User: The target is an arsenate reductase from Aphanomyces, possibly just one domain: MPTATVYLNFGCGTCRKAHDLLTAYMADPTNPKLDLTIVEYVKTKLDVATIKSLLSLLFPEDPSPSPLLMMRTTSEEFRTLKLDALDPVADREALIEAMSVEPLLIARPIFVKDGRAIIARPHDRLYELLKADYTRDEPHPVDDYC
The starting antibody Fv is: VH: EVQLVESGGGLIQPGGSLRLSCVVSGFTVSSYEMSWIRQAPGKGLEWVSVISYSGYTDYADSVKGRFTISRDSSQNTLYLQMNSLRAEDTAVYYCARLLSGSAAWGQGTLVTVSS VL: DIQMTQSPSPLSASVGDRVTITCQASQDIDNDLNWYQQKPGKAPKLLIHDASSLQAGVPSRFSGSGSGTDFTFTISSLQPEDIATYYCQQDFDLRTTFGGGTKVEIK

The two are predicted to dock like this:
Amino acid sequence: MPTATVYLNFGCGTCRKAHDLLTAYMADPTNPKLDLTIVEYVKTKLDVATIKSLLSLLFPEDPSPSPLLMMRTTSEEFRTLKLDALDPVADREALIEAMSVEPLLIARPIFVKDGRAIIARPHDRLYELLKADYTRDEPHPVDDYC
Amino acid sequence: EVQLVESGGGLIQPGGSLRLSCVVSGFTVSSYEMSWIRQAPGKGLEWVSVISYSGYTDYADSVKGRFTISRDSSQNTLYLQMNSLRAEDTAVYYCARLLSGSAAWGQGTLVTVSS
Amino acid sequence: DIQMTQSPSPLSASVGDRVTITCQASQDIDNDLNWYQQKPGKAPKLLIHDASSLQAGVPSRFSGSGSGTDFTFTISSLQPEDIATYYCQQDFDLRTTFGGGTKVEIK
């Protein structure tokens, strides 16, 4: 039974929709069986090792992806911590550490399956890892709305 | 097949109590976010209450303290306990699973609060 | 709570007309906006979810667009069976809210 993990915050509408989609997917007996782990990462926090692993899984073709690519850069938390003043290359480790201390900085939901990860915004991006030949209608940038 | 069937509505005097039931089939009530929505005669749709899959509840300010949402997984049923009813609570009450892309609504049950 | 302001209300149009209904949110709600149709004595019927995604079985004359705070619902060619009240609804927040409704009538 393939294992998957979803990192989410239930205070976020996109996260609730992603959870509902996964719930319905697993309840449909015509779909492959899925062993899903749900991580409410705002409650538990994520350590630096986990954040680094997620970053590499999210952008596997980039040998050194910017931590900004998995961050809510327009959020209040990003602004309050003045992270826009950091150099994403020189201050890479500081950006990653900030996510481990303030989990609200992390873009959500993040879905991990079969050694791949995606930021499911909009939530139907989950089908990129659940279905062969899925295509999205239009890209939706990572943002700070929830 | 997904079905939601409300019951328990009726005529009640101000200050009275009613419990609405919503029997659910085709899915497990505790696995999804469930909501009560009401509509006063000739008026628009008004959200009343929600229970999350994890059991967290929230209420519209107009009913908070008087209404209680709950569920019973063994009966696959959603409830709305309505206490201290007022004339302005007169409405058709719908239970709904508001899943994006596959929303499901019952047909509603009428609650009339009148002297 | 997130306030949803819907206009016009009511709306009169002729069969075959292009009908446009707008919905404005009091804060940015991304694309978390749904459109419902309700006929008298019936439960609301979801037509469009996530601002622009058409429900299966809904005729292609119905469409939605927008993101952020400003959303538009369009009936490209009004049919007699489209006489109904239309509601927008945000599901950005757990405390979901509805617009005031737009009753569409034939002139």
Where do they meet?

Reply: Mainly along the target helix bearing Arg16, Lys17, His19 and Asp20, with loop residues Phe10, Arg121 and Tyr145 nearby. Heavy-chain Glu33 pairs with Arg16, while light-chain Asp32, Asp50 and Asp91 surround Lys17. Numbering is sequential along each chain, and residues without a chain label are the target's. All structures and outcomes come from a prediction model, with no laboratory measurement.

User: Step one combines heavy-chain Tyr53Gly and light-chain Leu94Met. The tyrosine rests on Phe10 and His19; the leucine grazes Arg16. What happens?

Reply: The design is far less likely to bind, by the model, and has no reliable pose. Losing the ring may matter, but neither mutation is isolated.

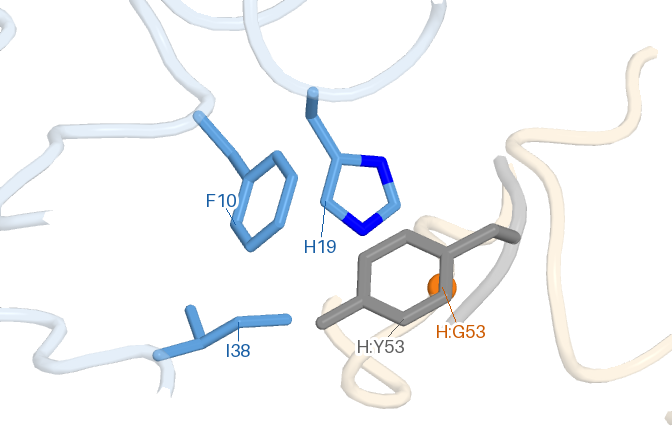
Heavy-chain Tyr53Gly near Phe10, His19 and Ile38, with the old side chain gray, the new orange and target residues blue. Each close-up shows one of several predicted models, with close polar atoms joined by dashes; the discussion ignores those that don't recur across predictions.

User: What about heavy-chain Tyr53Ile with light-chain Phe92Lys and Leu94Thr? That phenylalanine touches Cys146, and its backbone hydrogen-bonds to Gly13 and Arg16.

Reply: Predicted affinity is much lower, with no trustworthy pose. Removing aromatic surface from both chains is a possible cause.

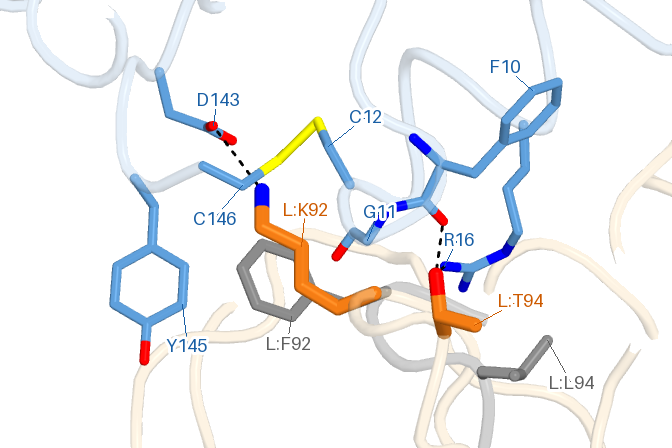
Light-chain Phe92Lys and Leu94Thr near Phe10, Arg16 and Cys146.

User: And heavy-chain Gly101Ser with light-chain Leu94Phe and Thr96Tyr? Only the leucine reaches the target, brushing Arg16.

Reply: The calculation favors this, and it becomes the baseline. Light-chain Phe94 lies against Phe10, Gly11 and Arg16, and light-chain Tyr96 hydrogen-bonds to Arg16. Heavy-chain Ser101 makes no steady contact, and heavy-chain Leu99 leaves Asp20. The rings probably enclose Arg16 better, though the mutations share the credit.

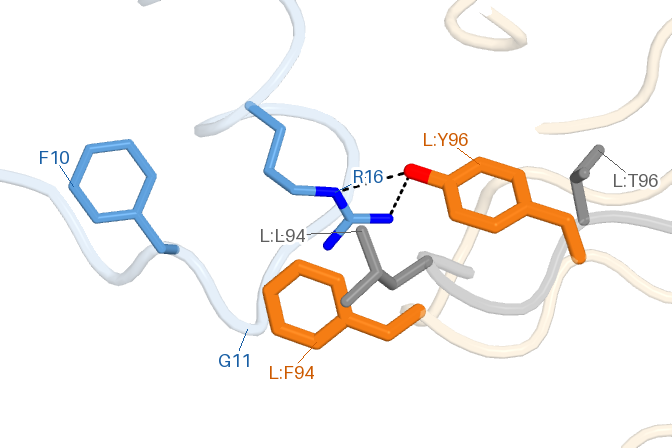
Light-chain Leu94Phe and Thr96Tyr beside Phe10, Gly11 and Arg16.

User: Next come heavy-chain Leu99Asn and light-chain Phe92Asn. The leucine now leans on Arg16 and Lys17; the phenylalanine's backbone bonds to Gly13.

Reply: The pair is predicted to be very damaging, leaving no dependable pose. Small polar amides may poorly replace the nonpolar bulk.

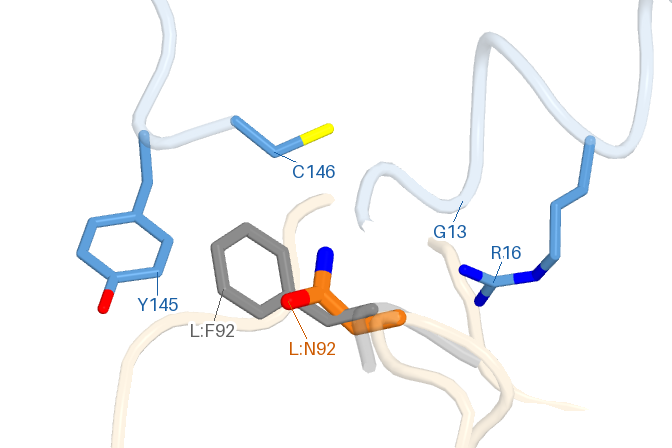
Light-chain Phe92Asn near Gly13, Arg16 and Tyr145.

User: Light-chain Asp30Ala removes a salt bridge with Arg121. How does that fare?

Reply: It is predicted to be tolerated, without gain, so the baseline stays. The alanine touches Tyr145, and the bridge appears dispensable.

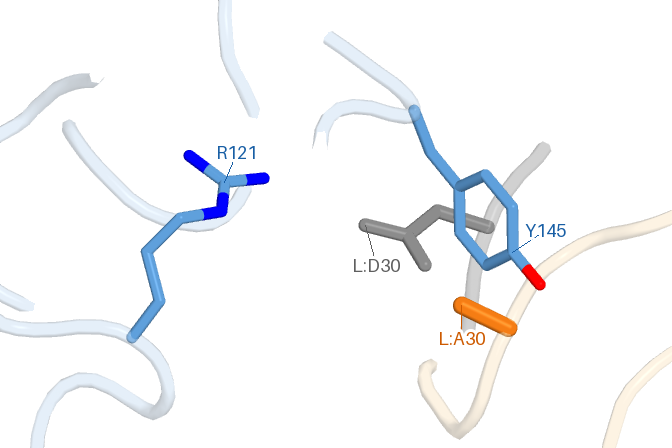
Light-chain Asp30Ala beside Arg121 and Tyr145.

User: What does heavy-chain Ala103Glu do? The alanine has no steady target contact.

Reply: Predicted affinity is higher, and the mutation is kept. The glutamate makes no steady contact either, but heavy-chain Leu99 and Ser101 settle against Asp20, the serine adding a backbone hydrogen bond. Heavy-chain Ser100 leaves Lys17, and the light chain loses its bonds to Arg121 and Gly13. The benefit seems indirect, perhaps through repositioning CDR-H3.

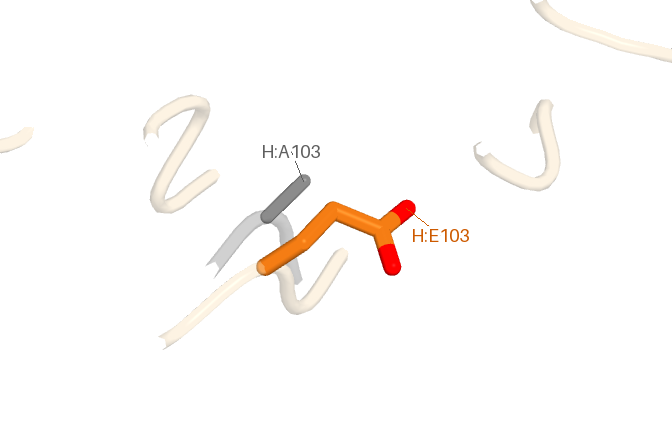
Heavy-chain Ala103Glu, with the old binder laid onto the new pose and no target residue close enough to draw.

User: Now heavy-chain Leu99Pro joins light-chain Asp32Glu and Asp93Tyr. The old residues respectively touch Arg16 and Asp20, pair with Lys17, and make a backbone hydrogen bond to Arg16.

Reply: The calculation strongly disfavors them and finds no convincing pose. Proline could distort the loop, but any of these mutations may contribute.

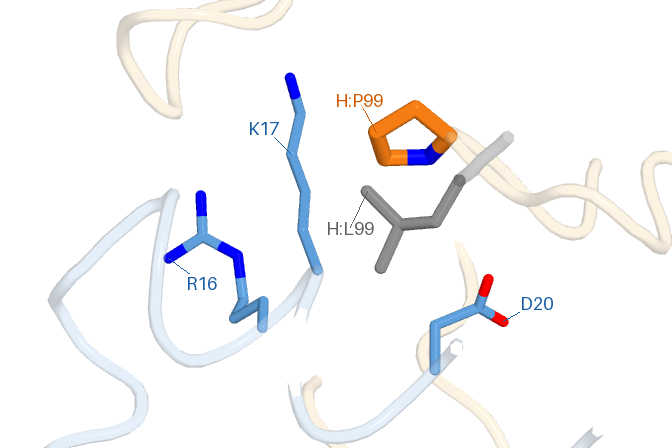
Heavy-chain Leu99Pro near Arg16, Lys17 and Asp20.

User: How about heavy-chain Ser102Met? The serine hydrogen-bonds to Asp20 through backbone and side chain.

Reply: It is predicted to destabilize the complex greatly. Methionine reaches Ala24 but drops those bonds, and heavy-chain Ser101 also lets go of Asp20. New contacts elsewhere, including the restored Arg121 bridge, apparently cannot replace this polar grip.

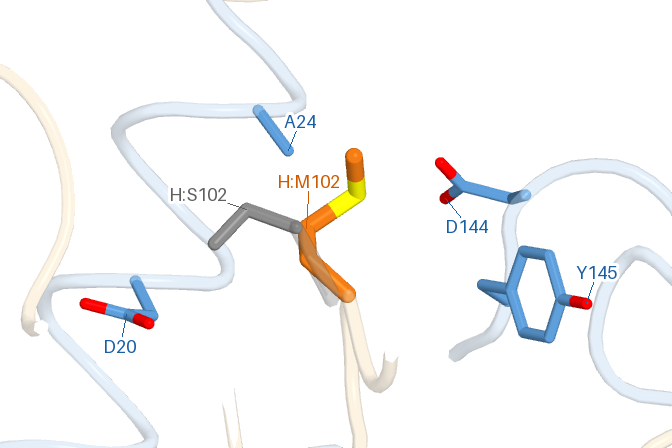
Heavy-chain Ser102Met beside Asp20 and Ala24.

User: Take heavy-chain Tyr32His, Tyr53Thr and Ser100Thr together. The first tyrosine rests on Thr23, the second on Phe10, His19 and Ile38, and the serine skims Asp20 and His123.

Reply: By the model, binding is far less likely. The pose changes: heavy-chain His32 and Thr100 only graze the target, and heavy-chain Thr53 has no steady contact. Lost tyrosine packing is a plausible explanation.

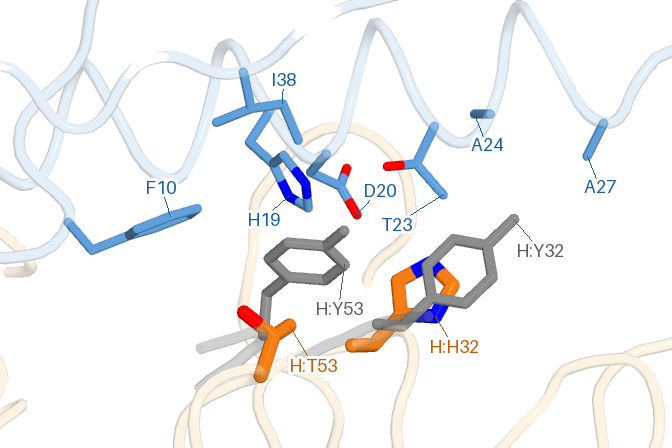
Heavy-chain Tyr53Thr and Tyr32His near Phe10, His19, Thr23 and Ile38.

User: And heavy-chain Ser54Leu and Leu99Phe with light-chain Asp30Ile? The serine touches Phe10, the leucine Arg16 and Asp20, and the aspartate lies against Tyr145, close to the similarly charged Asp143.

Reply: Predicted affinity falls sharply, and no reliable pose emerges. Larger side chains might crowd the site, but the cause is unresolved.

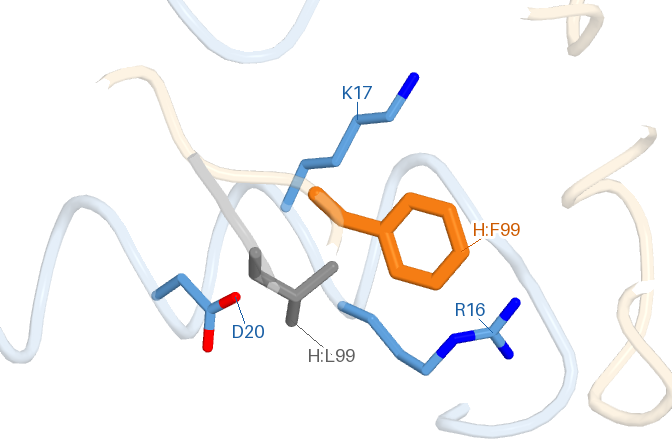
Heavy-chain Leu99Phe near Arg16, Lys17 and Asp20.

User: What follows from light-chain Asp32Tyr and Phe94Ala? The aspartate pairs with Lys17; the phenylalanine covers Phe10, Gly11 and Arg16.

Reply: This step is heavily disfavored by the calculation. The tyrosine lies on Thr14 and Lys17 without a salt bridge, while the alanine hardly reaches Gly11 and Arg16. Both the lost charge and the lost ring could be costly.

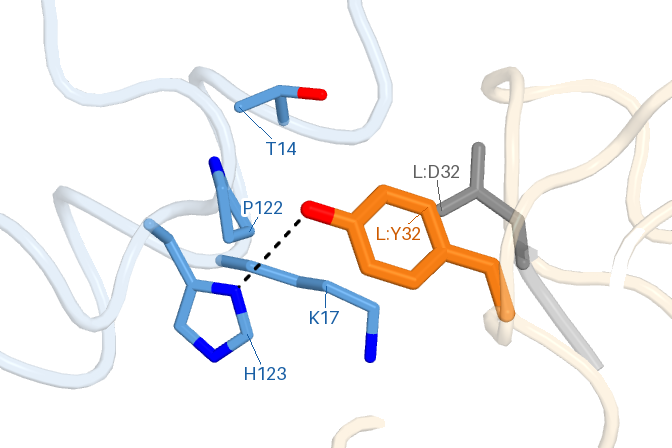
Light-chain Asp32Tyr beside Thr14 and Lys17.

User: Suppose those positions take light-chain Asp32Glu and Phe94Asp, with heavy-chain Tyr53Ile replacing the other ring on Phe10?

Reply: That is predicted to be severely damaging, with no credible pose. Stripping both rings from Phe10 may be responsible, though the longer acid could also misfit.

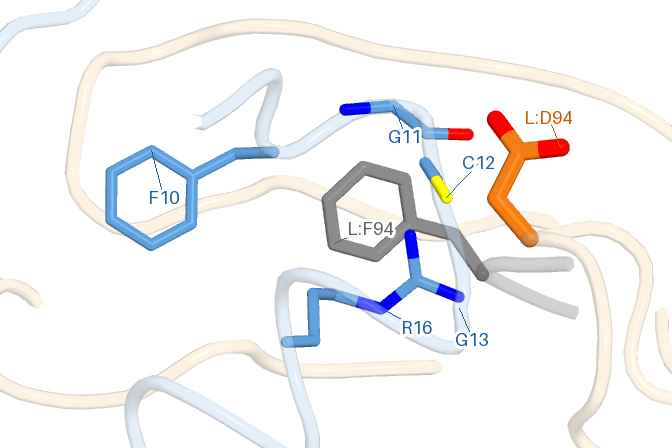
Light-chain Phe94Asp near Phe10, Gly11 and Arg16.

User: Light-chain Asp91Glu lengthens an acid that touches and pairs with Lys17. What is the effect?

Reply: Predicted affinity is lower. The salt bridge survives and a backbone hydrogen bond to Arg16 appears, but light-chain Asp28 and Asp30 lose Tyr145. The extra methylene may nudge the light chain out of place.

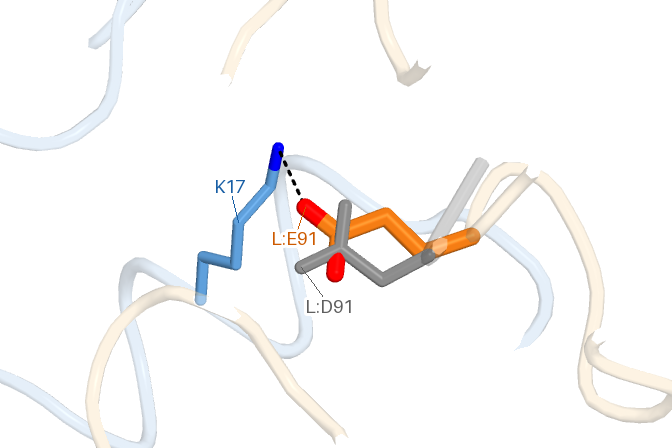
Light-chain Asp91Glu beside Lys17.

User: And light-chain Asp93Ser, where the aspartate has a backbone hydrogen bond to Arg16?

Reply: Predicted affinity is essentially unchanged, and the baseline stands. Serine only brushes Arg16, suggesting that bond contributes little.

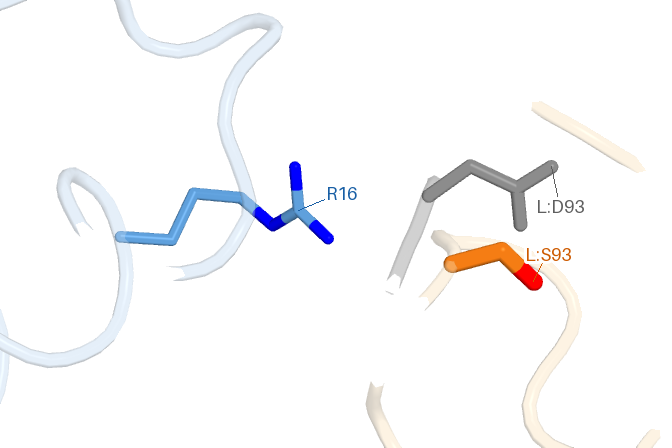
Light-chain Asp93Ser beside Arg16.

User: What about heavy-chain Ser101Tyr with light-chain Asp30Arg? The serine touches Asp20 and Leu21, bonding to Asp20 through the backbone; the aspartate sits by Tyr145 and Asp143.

Reply: They are predicted to stabilize the complex and join the baseline. The tyrosine keeps those contacts and adds packing and a hydrogen bond with His123. The arginine forms a salt bridge with Asp143 and hydrogen-bonds to Thr14, despite nearing the positive Arg121. Light-chain Asp50 also gains a bond to His123. Broader packing and better charge matching probably help, but their shares are unknown.

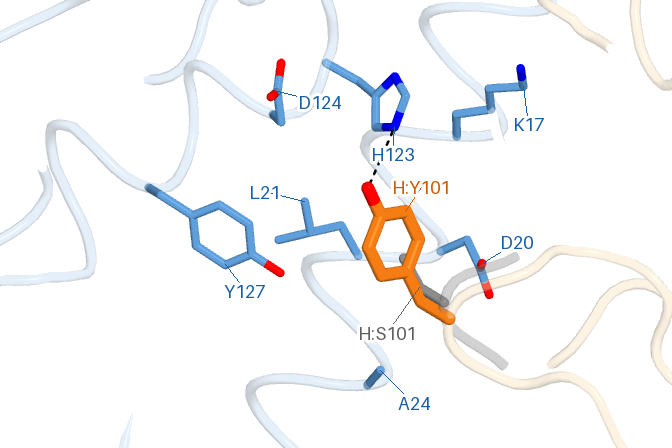
Heavy-chain Ser101Tyr near Asp20, Leu21 and His123.

User: Heavy-chain Leu99Arg replaces the leucine lying against Arg16 and Asp20. How does it do?

Reply: The model makes it much less likely to bind. Arginine pairs with Asp20 but approaches Arg16, while light-chain Asp91 loses Lys17 and light-chain Asp50 loses His123. Added positive charge seems to upset the network around these basic residues.

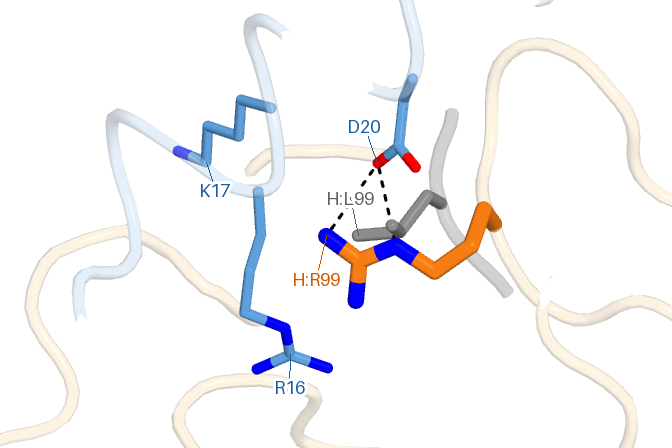
Heavy-chain Leu99Arg among Arg16, Lys17 and Asp20.

User: And heavy-chain Tyr53Phe, at the ring touching Phe10, His19 and Ile38?

Reply: The calculation is indifferent, so tyrosine stays. Phenylalanine keeps the same contacts, suggesting that the hydroxyl is unnecessary.

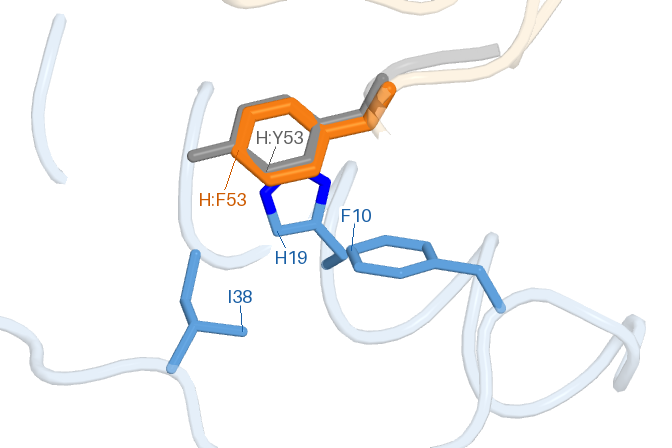
Heavy-chain Tyr53Phe against Phe10, His19 and Ile38.

User: Which design is best overall?

Reply: The baseline from step fifteen, with a confidently modelled interface and much higher predicted affinity than the start. It carries heavy-chain Gly101Tyr and Ala103Glu, plus light-chain Asp30Arg, Leu94Phe and Thr96Tyr: VH: EVQLVESGGGLIQPGGSLRLSCVVSGFTVSSYEMSWIRQAPGKGLEWVSVISYSGYTDYADSVKGRFTISRDSSQNTLYLQMNSLRAEDTAVYYCARLLSYSEAWGQGTLVTVSS VL: DIQMTQSPSPLSASVGDRVTITCQASQDIRNDLNWYQQKPGKAPKLLIHDASSLQAGVPSRFSGSGSGTDFTFTISSLQPEDIATYYCQQDFDFRYTFGGGTKVEIK

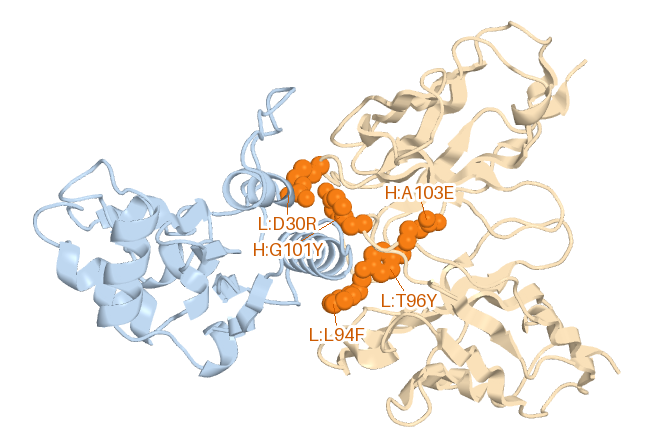
The final complex, target pale blue and binder pale orange, with side chains that differ from the start as orange spheres.

User: What does this target want from a binder?

Reply: The predictions favor acids around its basic residues: heavy-chain Glu33 for Arg16, and light-chain Asp32, Asp50 and Asp91 for Lys17. They favor leucine at heavy-chain 99, a small hydrogen-bonding serine at heavy-chain 102 facing Asp20, and glutamate at heavy-chain 103, apparently indirectly.

Aromatic rings suit heavy-chain 53, against Phe10, His19 and Ile38, and light-chain 94, against Arg16. Heavy-chain Tyr101 reaching His123 and light-chain Arg30 pairing with Asp143 are favored together. Evidence for these rings and this arginine comes largely from combined mutations. Light-chain 93 tolerates serine.

The predictions argue against arginine at heavy-chain 99, methionine at heavy-chain 102, a longer acid at light-chain 91, and combinations that remove the interface's aromatic rings.